Reshaping an antibody against an acyl carrier protein

The target, acyl carrier protein from Actinomyces graevenitzii: MAHERSEIVKAIAQIVNEETGVDAARVVEGASFAADLDIDSLDLLSITTRIEEHFNITIADTQATALRTVGEAVDLVASLES

The starting antibody Fv: VH: EVQLVESGGGLVQPGGSLRLSCAASGFTEYVLFYHWVRQAPGKGLEWVASIDFITGNIYYADSVKGRFTISADTSKNTAYLQMNSLRAEDTAVYYCARAVLGRGDRPIPKMYWGQGTLVTVSS VL: DIQMTQSPSSLSASVGDRVTITCRASQSRDNRFAWYQQKPGKAPKLLIYSGSSLQSGVPSRFSGSRSGTDFTLTISSLQPEDFATYYCQQYYKGRLTFGQGTKVEIK

The predicted pose of the binder on its target:
């Protein structure tokens, strides 16, 4: 089951807000987790676990630790759903 | 048989410098953070500095900002603490702690500690 | 910085007693909270992570709980080997904060 890209962005923005308190409006595809959103590696791992649960996908540790931007997370979800 | 070994401690005069090393071996898990935590004689644990190995972000306690620098060398599995402008209150055992991600540990990483290295800052 | 207020600073108890140690955080949004045991001359040993999860190899007499910003370590039946100092620790946005410690002495 594939989601539209806008649906993926919205879900990730909500997850980031719930896990970190970062305003969902700031969670845009161009945003860097670390540089723009001040999200550290523990937050990022929590976020990726929530993403796995939400989209019913499996994200390998190597994939999770390589994520730098919201857009990359969106790309990863889209790829794993297809 | 994971090992985390600190080195570089010793006796130094106020205003001096030391470089601590923390060598990791035997780990199969992804490293997330290195932390330096110190303990003055008869006192509690005090966090000093952290480096987020994934993002590269670096964090310092206010008491050491501008004087201490944490760094890491991924090719050597080693973290460092460069300590400059040392003061008597920096006297402590310095512990290295390594937070790692293991299978089944997401989102809560495991934490490993070294045995510590003593830094004494005295005239 | 997050402040951690740990109490009591010390206590004496008999083998078999139930022991409770409390930490209050000035702020916290999640369960990234840990308890450590430290014996003299040794590195800290992780007991409880994520507020209530028992670290592998730690006896089940140790437990952790949370109520708001209050975090509690409980030893259900104190053993002679539990003589040590205990520290709470919170992780928040790249920083660690430790409580001031509780020294547990066996009567």

The site centred on the target's loop residue D40 and the helical stretch S41 to T49, flanked by A34, D61, T65 and R68. It mixed acidic side chains with greasy ones such as L42 and L45. Antibody residues are labelled heavy or light and numbered sequentially along each chain, while unlabelled residues are the target's.

All structures here were predicted, and every verdict on binding was computed from them rather than measured. Each step made several swaps in the template, the best design up to that point.

Step 1 introduced heavy T55L and light S52T, and the antibody became a much tighter predicted binder. The heavy-chain threonine in CDR-H2 had rested against A34 and D40, and the longer leucine also reached S41, L44 and R68. Light 52 made no lasting contact either way, so the leucine's better fit was the likelier cause. This became the template.

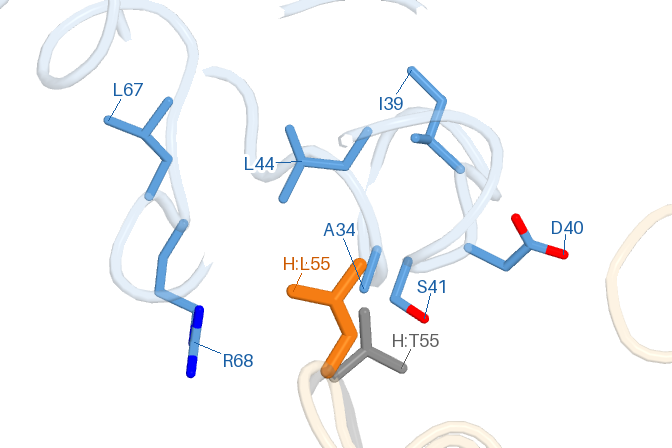
Heavy T55L near target A34, D40, S41, L44 and R68, with the old side chain gray, the new one orange and target residues blue. Throughout, dashed lines are the polar contacts of just the one model drawn; a bond that most other predictions lack is treated as absent in the text.

Step 2 modified the template through heavy F33N, I54L and P109L, and predicted affinity fell sharply. The CDR-H1 phenylalanine had covered D40 and L42, whereas the small, polar asparagine held neither. Heavy L54 still touched S41 and T65 but lost the backbone hydrogen bond to R68, and heavy L109 only grazed L42. Any of these losses could have contributed.

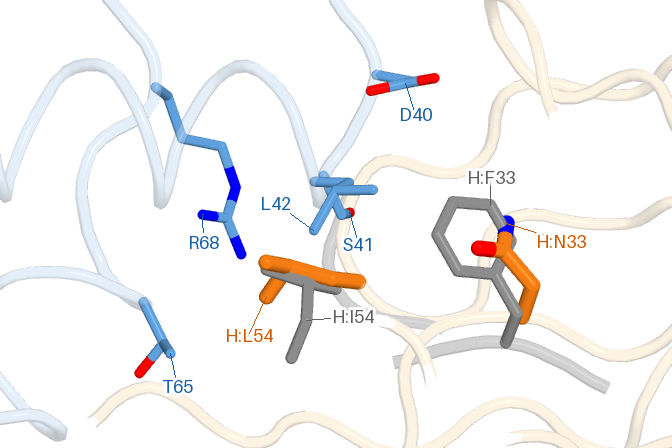
Heavy I54L and F33N with target D40, S41, L42, T65 and R68.

Step 3 tested heavy L55Y with light Y91H and G94E, a variant predicted to bind more weakly than the template. Heavy Y55 kept the leucine's partners, but two hydrogen bonds from CDR-L3 to D40 disappeared, one from the light Y91 side chain and one from the light G94 backbone. Placing a glutamate near that aspartate probably did not help.

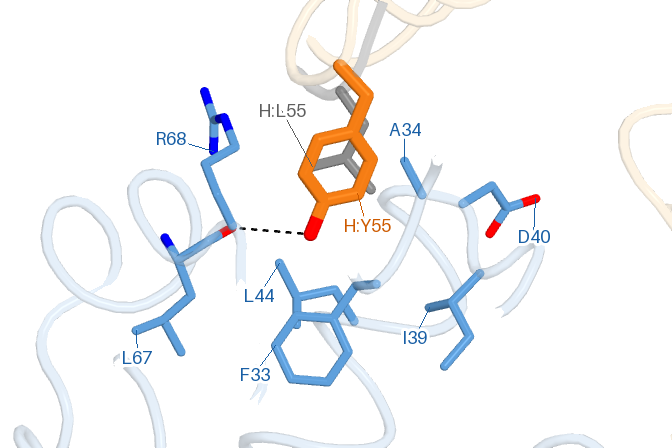
Heavy L55Y among target residues including A34, D40, L44 and R68.

In step 4, the variant with heavy Y30F, heavy P107S and light R29I was about unchanged in predicted binding. Heavy F30 stayed against D61 and added T62, while heavy S107 kept S46 but let go of L45. Light I29 gave up a salt bridge to D43 and a hydrogen bond to the E19 backbone. Those contacts seemed dispensable, but the template stayed.

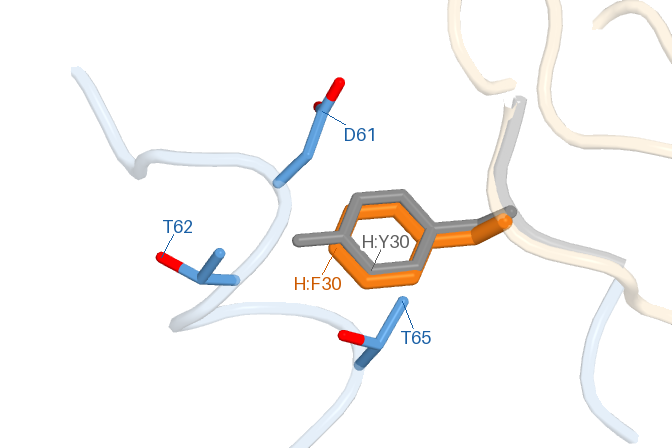
Heavy Y30F beside target D61, T62 and T65.

In step 5, heavy L32G and L55D greatly weakened predicted binding. No reliable pose emerged, so the new contacts were unknown. Glycine removed the side chain that had leaned on L45, and aspartate put a negative charge where leucine had nestled by D40 and L44. Either could plausibly have unseated the antibody.

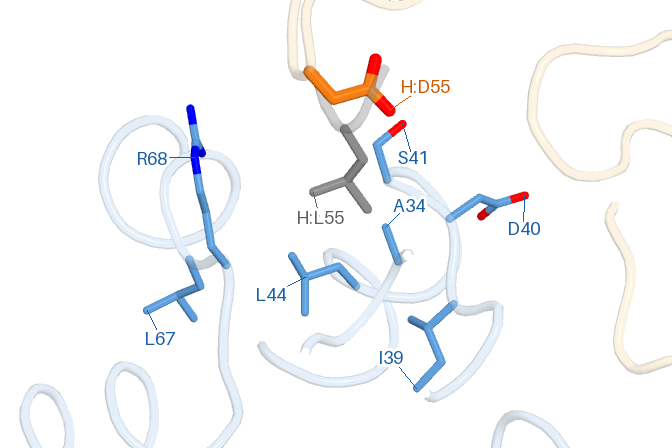
Heavy L55D with target residues including A34, D40, S41 and L44.

With heavy Y30R and Y59K in the sequence at step 6, expected affinity was about the same. The arginine traded packing on D61 for a hydrogen bond to T65, and the lysine formed a salt bridge with D38 where tyrosine had merely brushed D40. Exposed polar pairs often repay little more than the cost of shedding water, which may explain why the template stood.

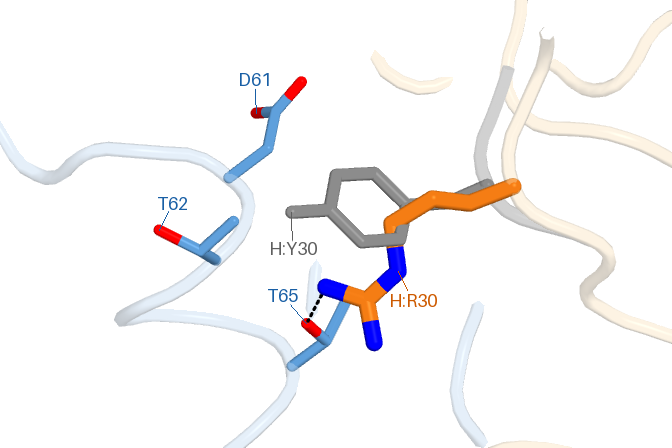
Heavy Y30R near target D61, T62 and T65.

Once step 7 introduced heavy F33T and D52K, the antibody became a far weaker predicted binder. It had no dependable pose. In the template, heavy D52 hydrogen-bonded to both the side chain and backbone of S41. Aspartates suit such groups at the start of a helix, and lysine cannot accept those bonds, though losing the heavy F33 ring may have mattered as much.

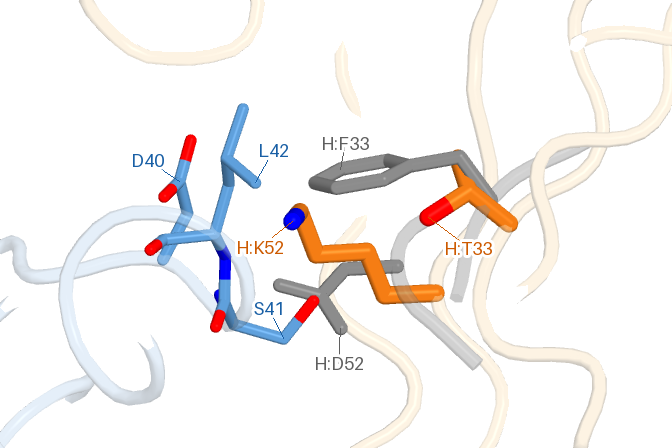
Heavy D52K and F33T laid onto the template's pose, with target D40, S41 and L42.

Step 8 brought in heavy F33S, heavy R106Y and light G94D, and modelled affinity dropped steeply. The serine lost hold of D40 and L42. The CDR-H3 arginine had formed salt bridges with E52 and D61 and touched L45, T48 and I59, while tyrosine only skimmed T49. Light D94 gained hydrogen bonds to S41 but sat close to the like-charged D40. All three swaps were suspects.

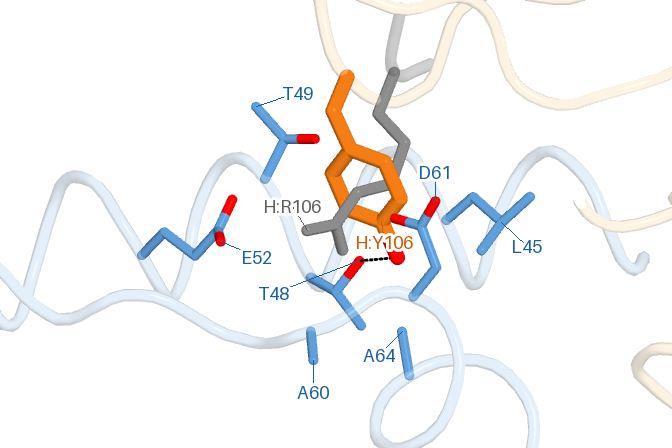
Heavy R106Y with target residues including L45, T48, T49, E52 and D61.

Step 9 evaluated heavy Y30Q, F33Y and L55H, which together were predicted to bind less well than the template. Each made new hydrogen bonds: glutamine to T65, tyrosine to D40, and histidine to S41 and the T65 and L67 backbones. However, the histidine lost the leucine's packing on A34, D40 and R68, and light Y91 lost its bond to D40. The new polar contacts apparently could not compensate.

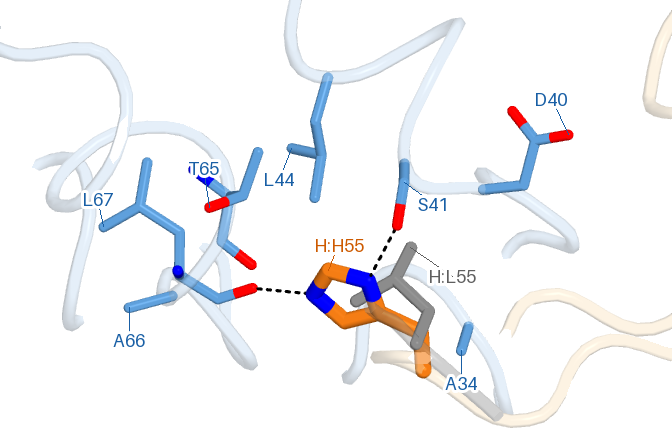
Heavy L55H among target residues including S41, L44, T65 and L67.

At step 10, predicted binding improved for the variant with heavy Y30I, heavy L101V and light Y91F. Heavy I30 kept D61 and added L45, although the shorter heavy V101 nearly left L45 and light F91 lost the hydrogen bond to D40. Nearby, heavy L32 gained L42, heavy P107 gained T49 and light R32 paired with D40. The benefit may have come from this wider resettling, and all three swaps entered the template.

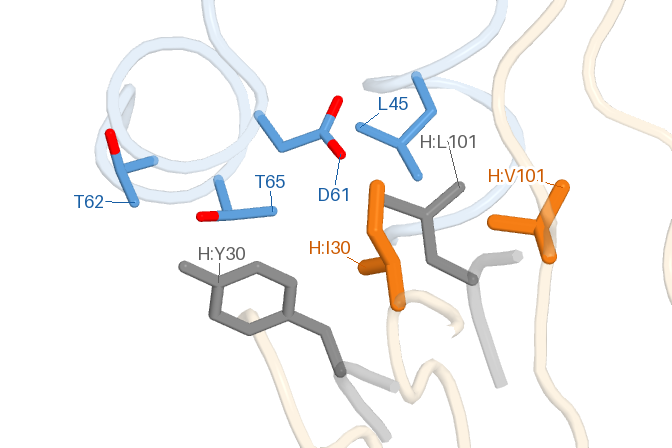
Heavy Y30I and L101V with target L45, D61, T62 and T65.

In step 11, heavy I54V, heavy D105S and light F91S left predicted binding essentially as it was. Valine, branched like isoleucine, preserved the contacts with S41 and T65 and the backbone bond to R68. Heavy 105 remained marginal, and light S91 gave up only a faint touch on D40. Little changed at the interface, and the template was retained.

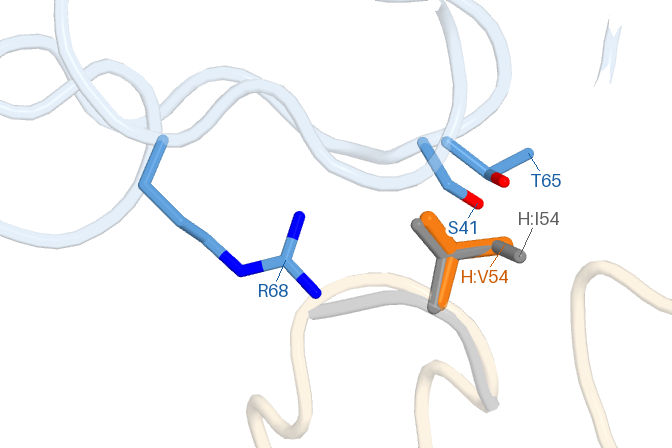
Heavy I54V beside target S41, T65 and R68.

With heavy N57T, heavy P109A and light R29I in place at step 12, expected affinity was higher. Heavy T57 brushed A34 as asparagine had, heavy A109 picked up a faint contact with L42, and light I29 lost the salt bridge to D43. These contacts did not explain the gain. The variant became the template.

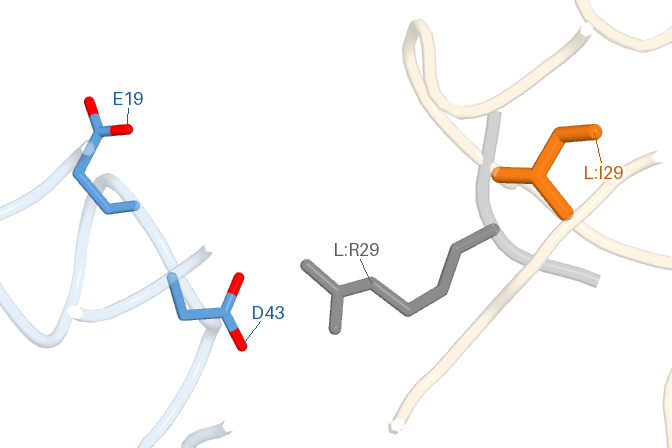
Light R29I with target E19 and D43.

After step 13 introduced heavy G102S with light Q55D and G94P, the predicted binder was neither tighter nor weaker. The first two positions stayed clear of the target. Proline, which lacks a backbone NH, replaced glycine's hydrogen bond to D40 with packing, and the light R32 salt bridge to D40 also went. This uncharged replacement seemed tolerable, but it was not carried forward.

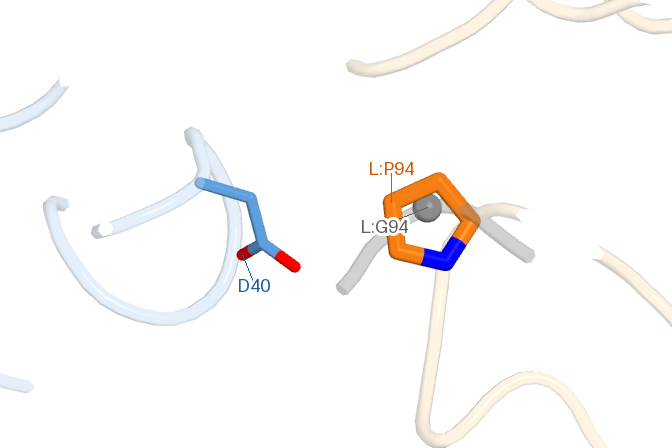
Light G94P next to target D40.

Step 14 changed the template through heavy L32I, Y59H and P107R, and computed affinity held steady. Isoleucine matched leucine's contacts with S41 and L42, and histidine lost only a glancing touch on D40. Arginine kept S46 and T49, dropped L45 and gained a salt bridge to E53. The exchange appeared roughly even, so the template remained.

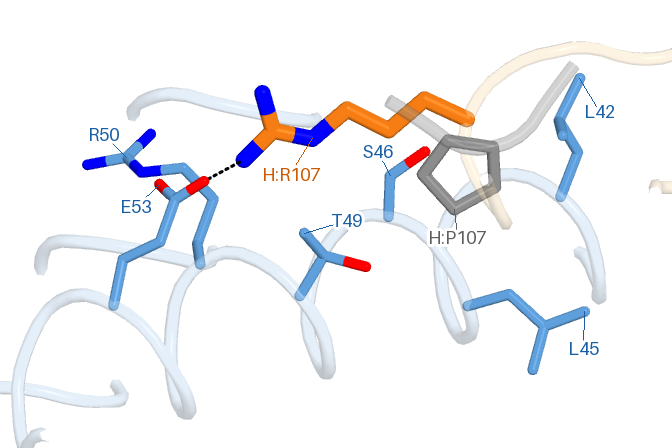
Heavy P107R with target residues including L45, S46, T49 and E53.

Step 15 tried heavy L55T, Y59H and I108Q, and this variant was predicted to bind more weakly than the template. Back at threonine, heavy 55 touched only A34, losing D40, S41 and R68. Heavy H59 had been tolerated in step 14, and heavy 108 barely met L42 before or after, so the missing leucine was the likeliest cause.

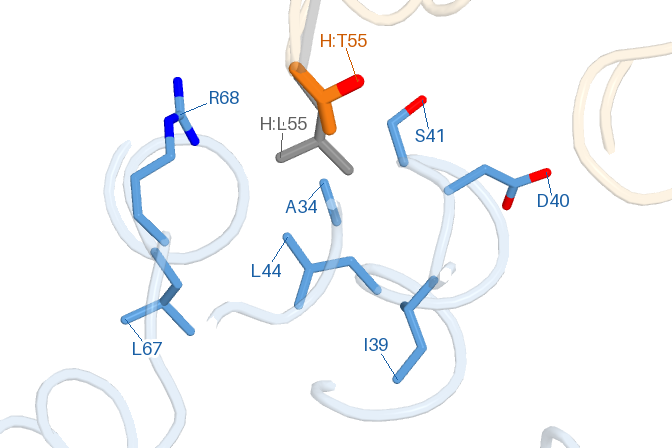
Heavy L55T among target residues including A34, D40, S41 and R68.

The best design overall came from step 12. It carried heavy Y30I, T55L, N57T, L101V and P109A with light R29I, S52T and Y91F, and was predicted to bind far better than the start, with a confidently modelled interface.

Its sequence: VH: EVQLVESGGGLVQPGGSLRLSCAASGFTEIVLFYHWVRQAPGKGLEWVASIDFILGTIYYADSVKGRFTISADTSKNTAYLQMNSLRAEDTAVYYCARAVVGRGDRPIAKMYWGQGTLVTVSS VL: DIQMTQSPSSLSASVGDRVTITCRASQSIDNRFAWYQQKPGKAPKLLIYSGTSLQSGVPSRFSGSRSGTDFTLTISSLQPEDFATYYCQQFYKGRLTFGQGTKVEIK

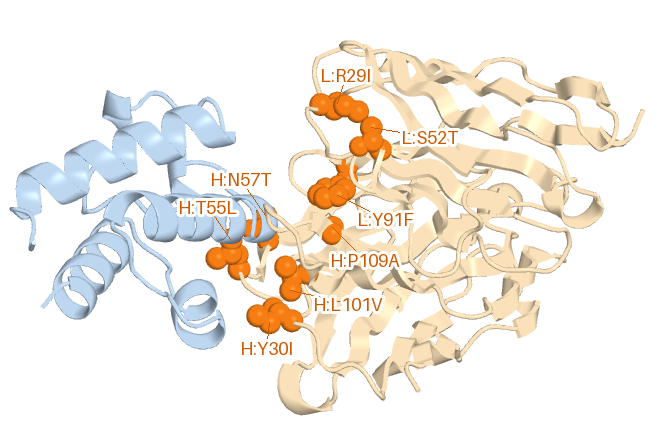
The final complex, with the target pale blue, the antibody pale orange and side chains that differ from the start as orange spheres.

Because swaps always came in groups, the lessons are inferences. The predictions favored a close grip around D40, S41 and L42: leucine at heavy 55, phenylalanine at heavy 33, aspartate at heavy 52 to hydrogen-bond with S41, and isoleucine or valine at heavy 54, whose backbone met R68. Leucine or isoleucine suited heavy 32, while heavy V101 and P107 covered L45. Arginines served the target's acids, with light R32 at D40 and D43, heavy R103 at D61, and heavy R106 at E19 in the final model, though it had other partners earlier. Heavy 30 and 59 were more forgiving.

The predictions argued against small polar residues at heavy 33, against threonine, aspartate, histidine or tyrosine at heavy 55, and against acids near D40, where glycine or proline at light 94 fared better. They favored preserving the snug central packing over adding salt bridges at the rim.